A nanobody against formylmethanofuran dehydrogenase subunit E

Target, the bacterial subunit or possibly one domain of it: MNKAQSSDAWKKAVDFHGHVCPGLAIGFKAATAGMEWLKQNRSEDEELVAIVETNACSADAVQVITGCTFGKGNFIYKDYGKNVFSLVSRLSGNGVRVALRAGAFQPNERHMELIQKIRTDTATEQERSEFRSLHEQRSLAILERDPMELFTIESVTVELPPKATIEPSVSCAQCQEPTMQSRLEQKDGVLVCKTCSGAM

Starting nanobody: QVQLVQSGGGLVQAGGSLRLSCAASVRIDSLLGVGWYRQAPGKQRELVADILTEGIKIYADSGKGRFTISRDNAKNTVYLQMNRLKPEDTAVYYCHAVYKLGGTQEAWGQGTQVTVSS

Predicted structure:
Amino acid sequence: MNKAQSSDAWKKAVDFHGHVCPGLAIGFKAATAGMEWLKQNRSEDEELVAIVETNACSADAVQVITGCTFGKGNFIYKDYGKNVFSLVSRLSGNGVRVALRAGAFQPNERHMELIQKIRTDTATEQERSEFRSLHEQRSLAILERDPMELFTIESVTVELPPKATIEPSVSCAQCQEPTMQSRLEQKDGVLVCKTCSGAM
Amino acid sequence: QVQLVQSGGGLVQAGGSLRLSCAASVRIDSLLGVGWYRQAPGKQRELVADILTEGIKIYADSGKGRFTISRDNAKNTVYLQMNRLKPEDTAVYYCHAVYKLGGTQEAWGQGTQVTVSS
């Protein structure tokens, strides 16, 4: 990956996320590796689906780099708590799983201490400045790492559920809020949203 | 604590088939995911197949087209059907589950040896 291409894409990820952080850098590297794998192994110009196993900063980088987004319905979150990302072709199910290696990134003792002080609102302004500097330095260091040192990168085949369809909205009989038809529940002969039915 | 109890496995000739089973102490459909990993001697544990809560199935390339993961919710059991086995499939196979108990938790089965002879 050349510096010019990486720099522009990284700036887009930072602009989208709102700041620089190690999780964003990890997600950027993972998504870039996944896209490069597909470029070498894709069979045609098919819709991509991203599956992330954490909803941390890395997920924003995945969305920016892959173009798979929550609103397009091709960005799937699974709350496994793992720094794992899969990128697949919807039609063939062929794809790649990119998983952060154990020990590939660890905050040092000072970085962890500063995180704790910020969380408990006991950090001085000097300590907050130090944290921001360390946070940025570690993020930029990740960008320079070899993806094979950071991740296991393995081909996978994924069986996906059917793609969501566009559906009309119908008013909830109780609150009158427009609700996607498939999300309404039958209650006493009328259709109500999950909030009004007590299902949520 | 979720408990996973494995059965199946053993010795089989190359080209043969085996079915691994993993019974959970809770409803399988209440897990965030359930699946199989394997570990050959001297190697890291690796994914074989996984089923996520929405029915998404993920298969590692090593078993592509030969392995099928499935679940039976009535029996709280997940299965790995392994066909056309190769000596390279020899490993200890572990059932794995991810679930919520306060935070995200993992459970592992006891392990089952699969040995494929040439």

The target site combines strand residues, including Ile76, Lys78 and Thr152 to Glu159, with loop residues such as Asp79, Tyr80, Lys82 and Pro161. The nanobody's CDR2 pairs backbone to backbone with target Thr157 and Glu159, while all three CDRs touch target Tyr80. Numbering is sequential along each chain and follows no antibody scheme.

Nothing here is measured: all structures and effects are computed predictions. Each variant is built on and compared with the template, the best design so far.

E54W/K57Y, both in CDR2, is predicted to strongly disfavor binding. In the template, binder Glu54 forms a salt bridge with target Lys78, and binder Lys57 lies against target Glu159, backbone bonded to backbone. The variant has no reliable pose. Both charges give way to bulky rings, so neither edit can be singled out.

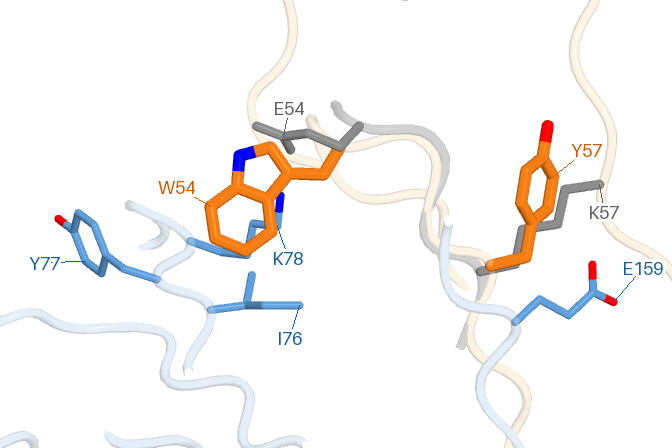
E54W/K57Y laid onto the template's pose near target Ile76, Tyr77, Lys78 and Glu159, with old side chains gray, new ones orange and target residues blue. In every panel, a dashed line is a polar contact in that particular model; the description keeps to bonds found in a majority of the models.

Judged against the template, the K100Y variant's predicted hold is far looser. Lys100 in CDR3 forms a salt bridge with target Asp79, and with tyrosine there the model settles on no clear complex. The charge pair probably matters, though the ring may also fit poorly.

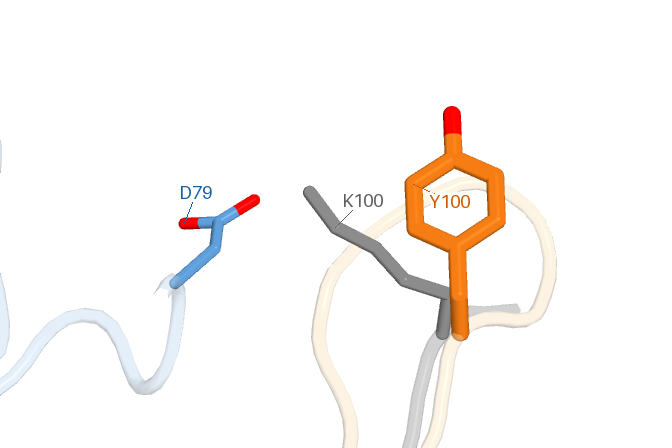
K100Y beside target Asp79.

Per the model, binding after L32F/E54D moves neither up nor down. In CDR1, Leu32 rests on target Tyr80; Phe32 also reaches target Asp79 and adds a backbone hydrogen bond to Tyr80. Binder Asp54 keeps the salt bridge to target Lys78. The added contacts bring no net gain, and the template stays.

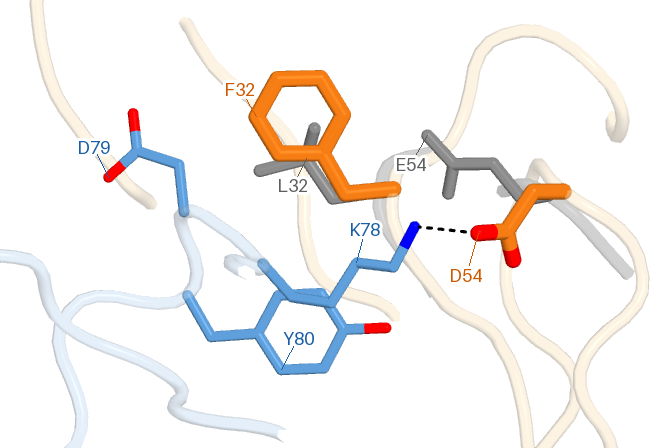
L32F/E54D with target Lys78, Asp79 and Tyr80.

G33F/K57H is predicted to be highly unfavorable. Gly33 in CDR1 only grazes target Tyr80, and binder Lys57 lies along target Glu159; the variant cannot be placed with confidence. A ring replacing glycine may crowd the loop, and histidine gives up most of the positive charge, so either could be responsible.

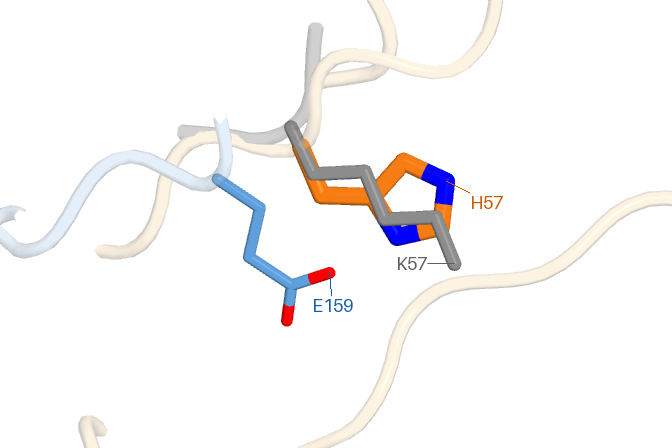
K57H laid onto the template's pose beside target Glu159.

I51V probably makes no difference to binding. The binder's Ile51, in CDR2, has no lasting target contact, and valine only brushes target Tyr80. Trimming so peripheral a side chain seems to matter little, and the edit is not kept.

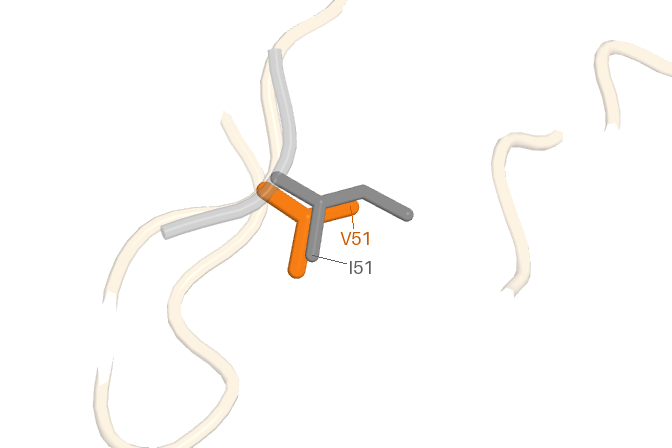
I51V, with no target residue close enough to draw.

Y59R in CDR2 is predicted to favor binding, and this variant becomes the template. Arg59 keeps the backbone hydrogen bond to target Thr157 but loses the tyrosine's packing on target Glu159. Elsewhere, binder Thr53 gains backbone and side-chain hydrogen bonds to target Lys78, and binder Asp61 packs against target Val156. The benefit may come from this resettling, or from positive charge near an acidic strand, although Arg59 forms no salt bridge.

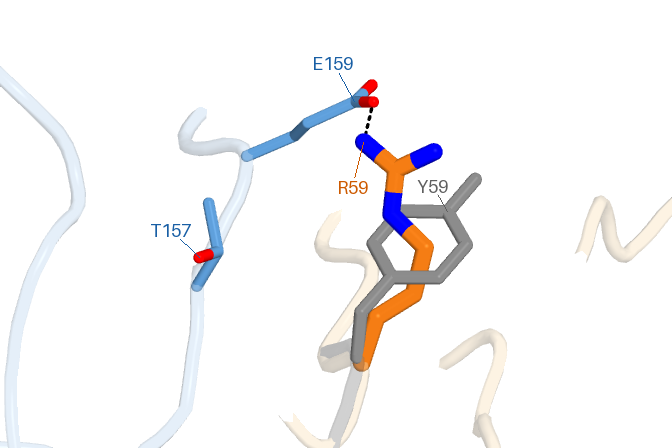
Y59R with target Thr157 and Glu159.

The L52M/I56K variant's modelled hold is much looser than the template's. In CDR2, Leu52 sits against target Lys78 and Tyr80, and Ile56 against target Ile76 and Pro161. No dependable pose remains. A charge on that nonpolar patch is a plausible cause, but the methionine may contribute.

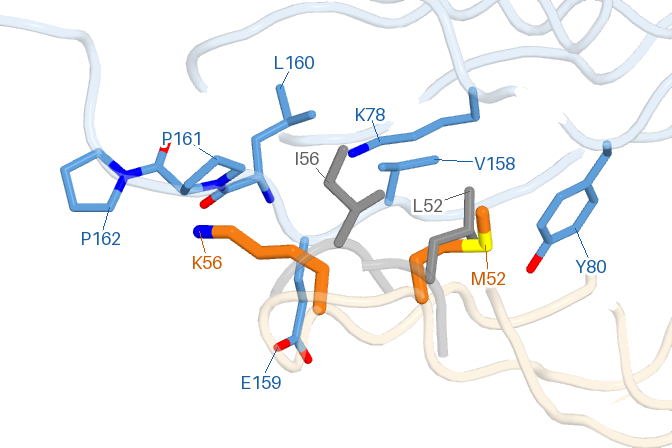
L52M/I56K laid onto the template's pose near target Lys78, Tyr80 and Val158 to Pro162.

After D50W/I56V, computed binding moves sharply downward. Asp50 in CDR2 hydrogen-bonds to target Tyr80, and binder Ile56 covers target Ile76 and Pro161. The model finds no convincing arrangement for the variant. Tryptophan replaces a small polar partner with bulk and valine shortens the nonpolar contact, with their shares unresolved.

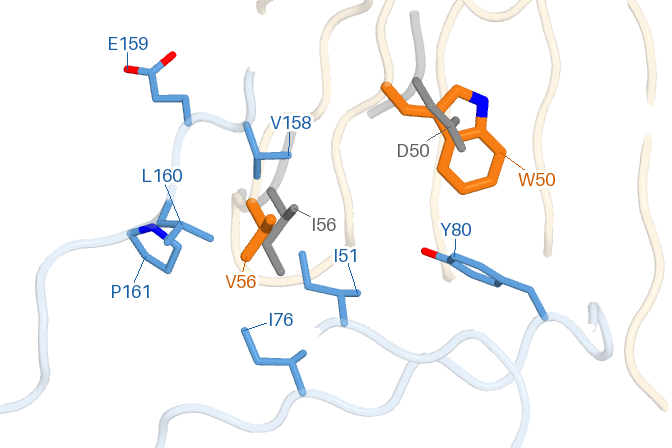
D50W/I56V with target Ile51, Ile76, Tyr80 and Val158 to Pro161.

H96D/V98Y, both in CDR3, comes out strongly unfavorable in the prediction. Binder His96 lies just within reach of target Lys82, and binder Val98 packs against target Tyr80. Aspartate might in principle pair with the lysine, but the variant has no trustworthy pose. Crowding by the new tyrosine is one possibility, untested on its own.

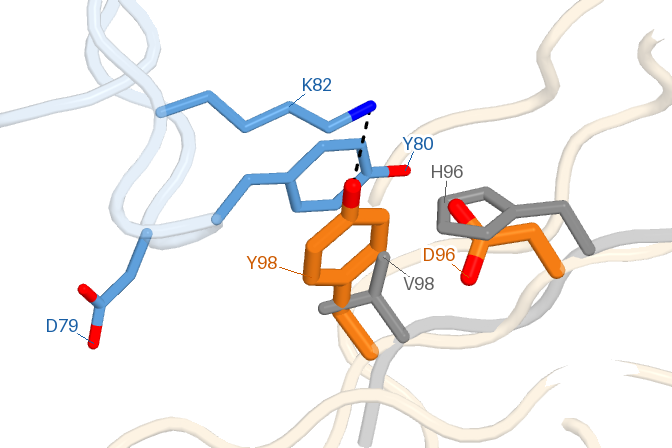
H96D/V98Y with target Asp79, Tyr80 and Lys82.

K57D probably impairs binding severely. Binder Lys57 rests on target Glu159 and shares a backbone hydrogen bond with it, whereas the aspartate variant cannot be placed reliably. This edit comes alone, and repulsion between neighboring acids is the likely explanation.

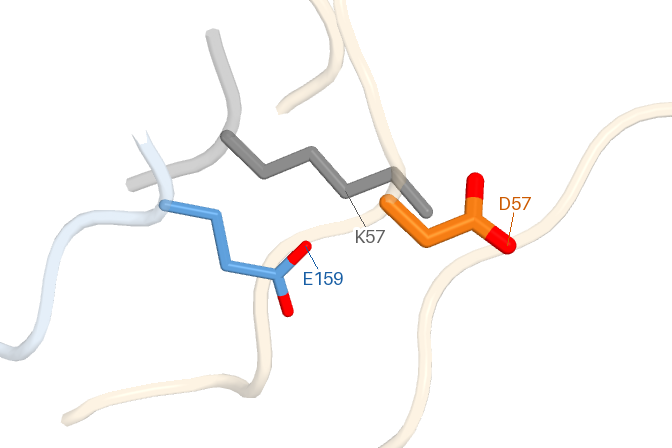
K57D laid onto the template's pose beside target Glu159.

K57R is predicted to favor binding and is carried into the template. Binder Arg57 has the same backbone bond and packing with target Glu159 as lysine, so the contacts do not explain the gain. A long, positive side chain seems to suit this spot, consistent with the losses in the tyrosine, histidine and aspartate variants.

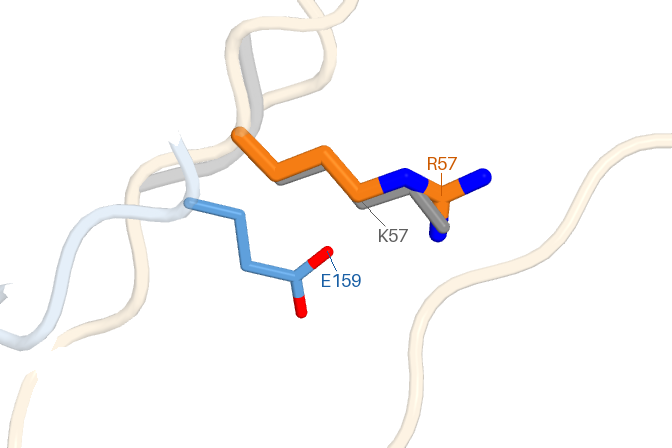
K57R beside target Glu159.

Against this template, the L52F variant's expected hold is far looser. Binder Phe52 keeps target Lys78 and reaches target Ile51, but leaves Tyr80. The rest of CDR2 shifts: Thr53 loses its backbone bond to Lys78, and Ile56 comes off target Ile76 and Pro161. New contacts form, from binder Glu54 to target Ile76, binder Ile56 to the backbone of target Glu159, and binder Arg57 to target Glu53 by a salt bridge. They apparently fail to make up for the lost packing.

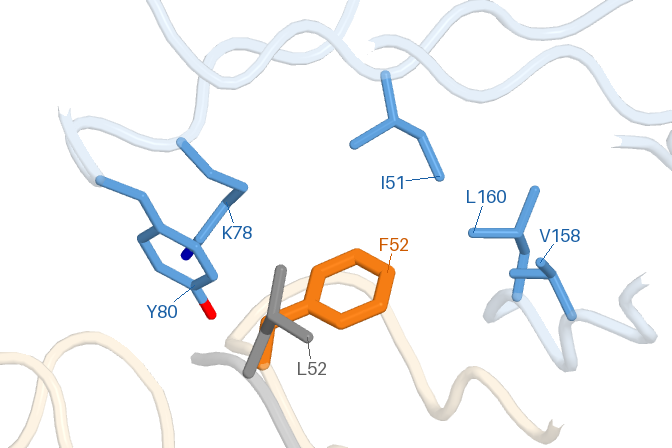
L52F with target Ile51, Lys78, Tyr80, Val158 and Leu160.

Per the model, binding after T53L moves steeply downward. Thr53 in CDR2 hydrogen-bonds to target Lys78 through both backbone and side chain, and the leucine variant has no settled pose. Leucine lacks the hydroxyl and is larger, either of which could disturb the loop.

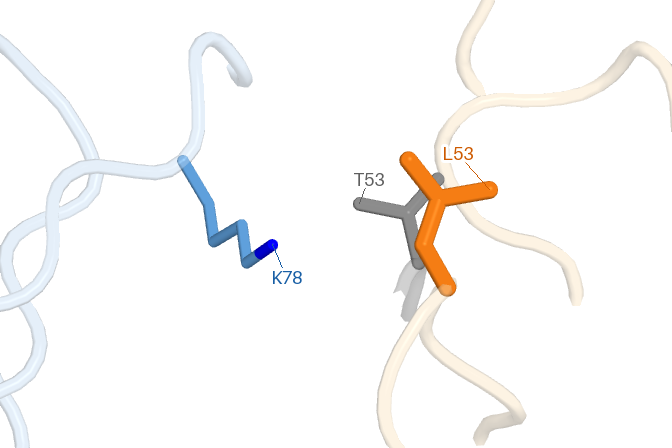
T53L laid onto the template's pose beside target Lys78.

L52F/E54D is favorable in the prediction, and both edits enter the template. Binder Phe52 now adds target Ile51 while keeping the leucine's contacts with Lys78 and Tyr80. Binder Asp54 retains the salt bridge to Lys78, and binder Ile56 stays in place. Since L52F alone fares far worse and E54D alongside L32F is neutral, the gain seems to need the pair, perhaps because the shorter acid lets the loop accommodate the ring. Binder Thr53 loses its hydrogen bonds to Lys78, which suggests that T53L suffers from more than a missing hydroxyl.

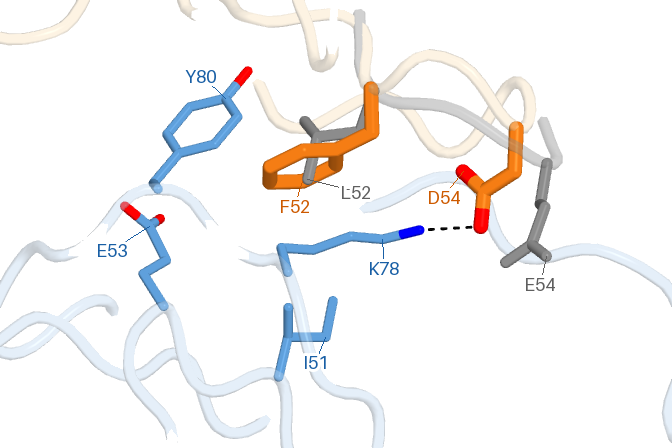
L52F/E54D with target Ile51, Glu53, Lys78 and Tyr80.

F52D/V98I probably leaves binding about unchanged, and is not kept. Binder Asp52 touches only target Tyr80, giving up the ring's contacts with target Ile51 and Lys78, while binder Ile98 packs on Tyr80 as valine does. The salt bridge to Lys78 passes from binder Asp54 to binder Asp50, a rearrangement that may offset the lost packing.

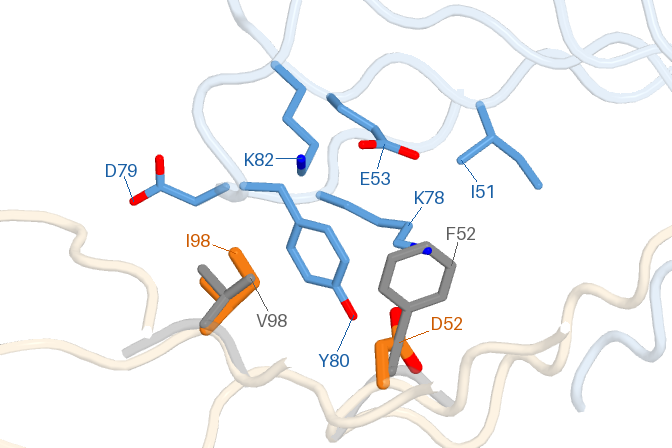
F52D/V98I with target Ile51, Glu53, Lys78, Asp79, Tyr80 and Lys82.

I56L in CDR2 has a neutral predicted influence on binding. Leucine keeps target Ile76 and Pro161, and trades target Leu160 for Lys78 and Val158. The patch appears to accept either shape of an equally large nonpolar side chain, and the template retains isoleucine.

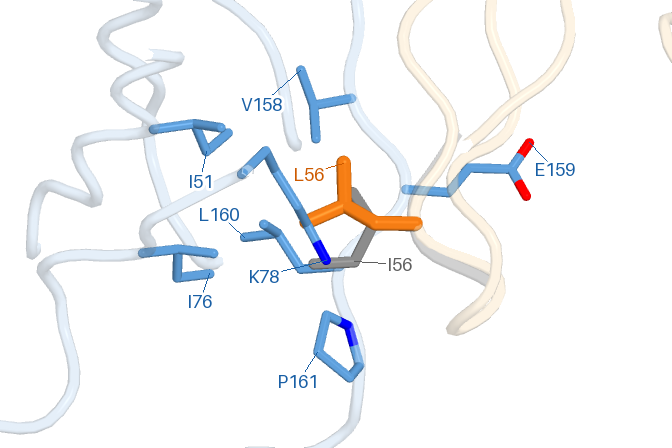
I56L with target Ile51, Ile76, Lys78 and Val158 to Pro161.

The T104Y variant's computed hold is looser than the template's. Thr104 in CDR3 hydrogen-bonds to both the side chain and backbone of target Asp79 and rests on target Tyr80. Tyrosine spreads over target Asp79, Tyr80 and Gly81 and still bonds to Asp79, but loses the bond to its backbone. That close polar fit seems worth more than the extra surface.

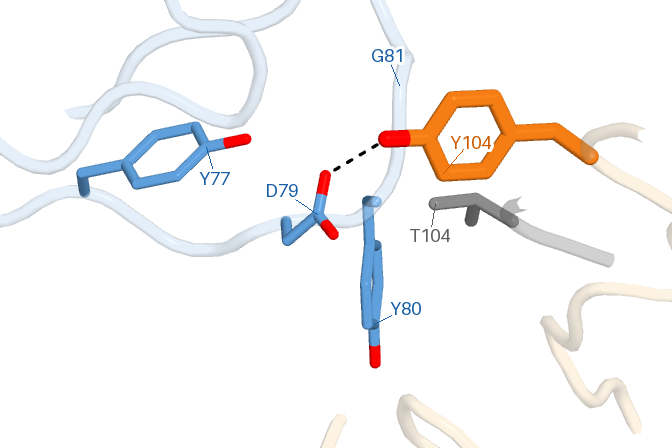
T104Y with target Tyr77, Asp79, Tyr80 and Gly81.

After I51L, modelled binding moves neither up nor down, and the template stands. Either side chain at binder position 51 only skims target Tyr80. Neighboring binder Asp50 loses its hydrogen bond and packing with Tyr80 and comes near the like-charged target Glu53; the contacts do not show why this costs so little.

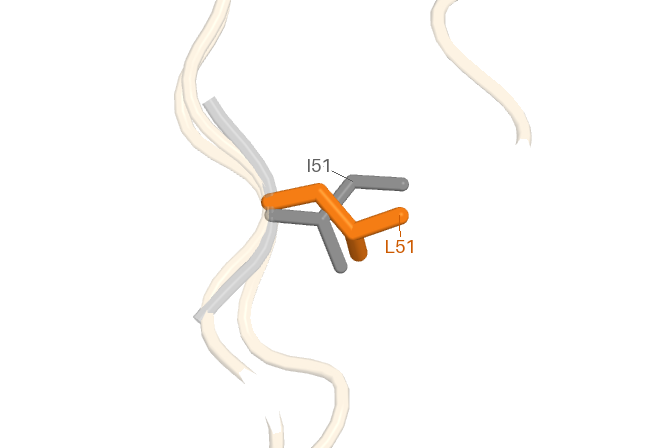
I51L, with no target residue near enough to show.

The best design overall carries L52F/E54D/K57R/Y59R. It has a confidently modelled interface and is predicted to bind far better than the start.

Final nanobody: QVQLVQSGGGLVQAGGSLRLSCAASVRIDSLLGVGWYRQAPGKQRELVADIFTDGIRIRADSGKGRFTISRDNAKNTVYLQMNRLKPEDTAVYYCHAVYKLGGTQEAWGQGTQVTVSS

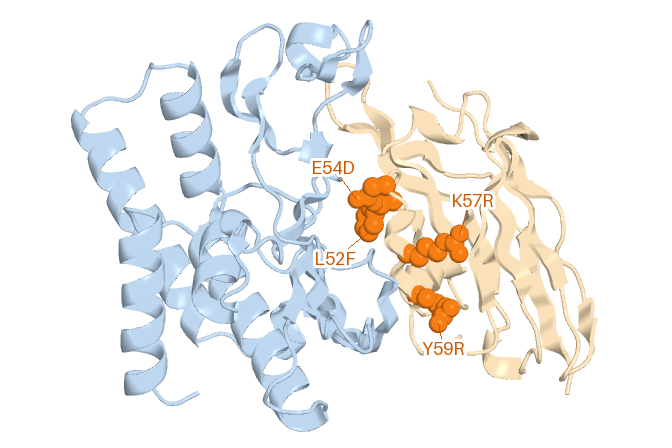
The final complex, with the target pale blue, the binder pale orange and side chains that differ from the start as orange spheres.

The predictions favor a binder whose CDR2 pairs with the backbone of target Thr157 and Glu159, with arginine at positions 57 and 59. They favor isoleucine or leucine at binder position 56, over target Ile76 and Pro161, and an acid within reach of target Lys78. Phenylalanine at binder position 52 helps when paired with Asp54. Target Asp79 is best met by binder Lys100 and the small hydroxyl side chain of Thr104, while binder Leu32, Asp50, Phe52 and Val98 surround target Tyr80. Framework Tyr37, Asp61 and Lys64 add hydrogen bonds to target Lys82, Ser155 and Asn94, respectively, and are untested.

The predictions argue against an acid at binder position 57, leucine at 53, tyrosine at 100 or 104, and Phe52 alongside Glu54. Large aromatics at 33, 50, 54 and 98, and lysine or valine at 56, are suspect, but appear only in paired edits. Conservative changes at binder position 51 offer no predicted gain.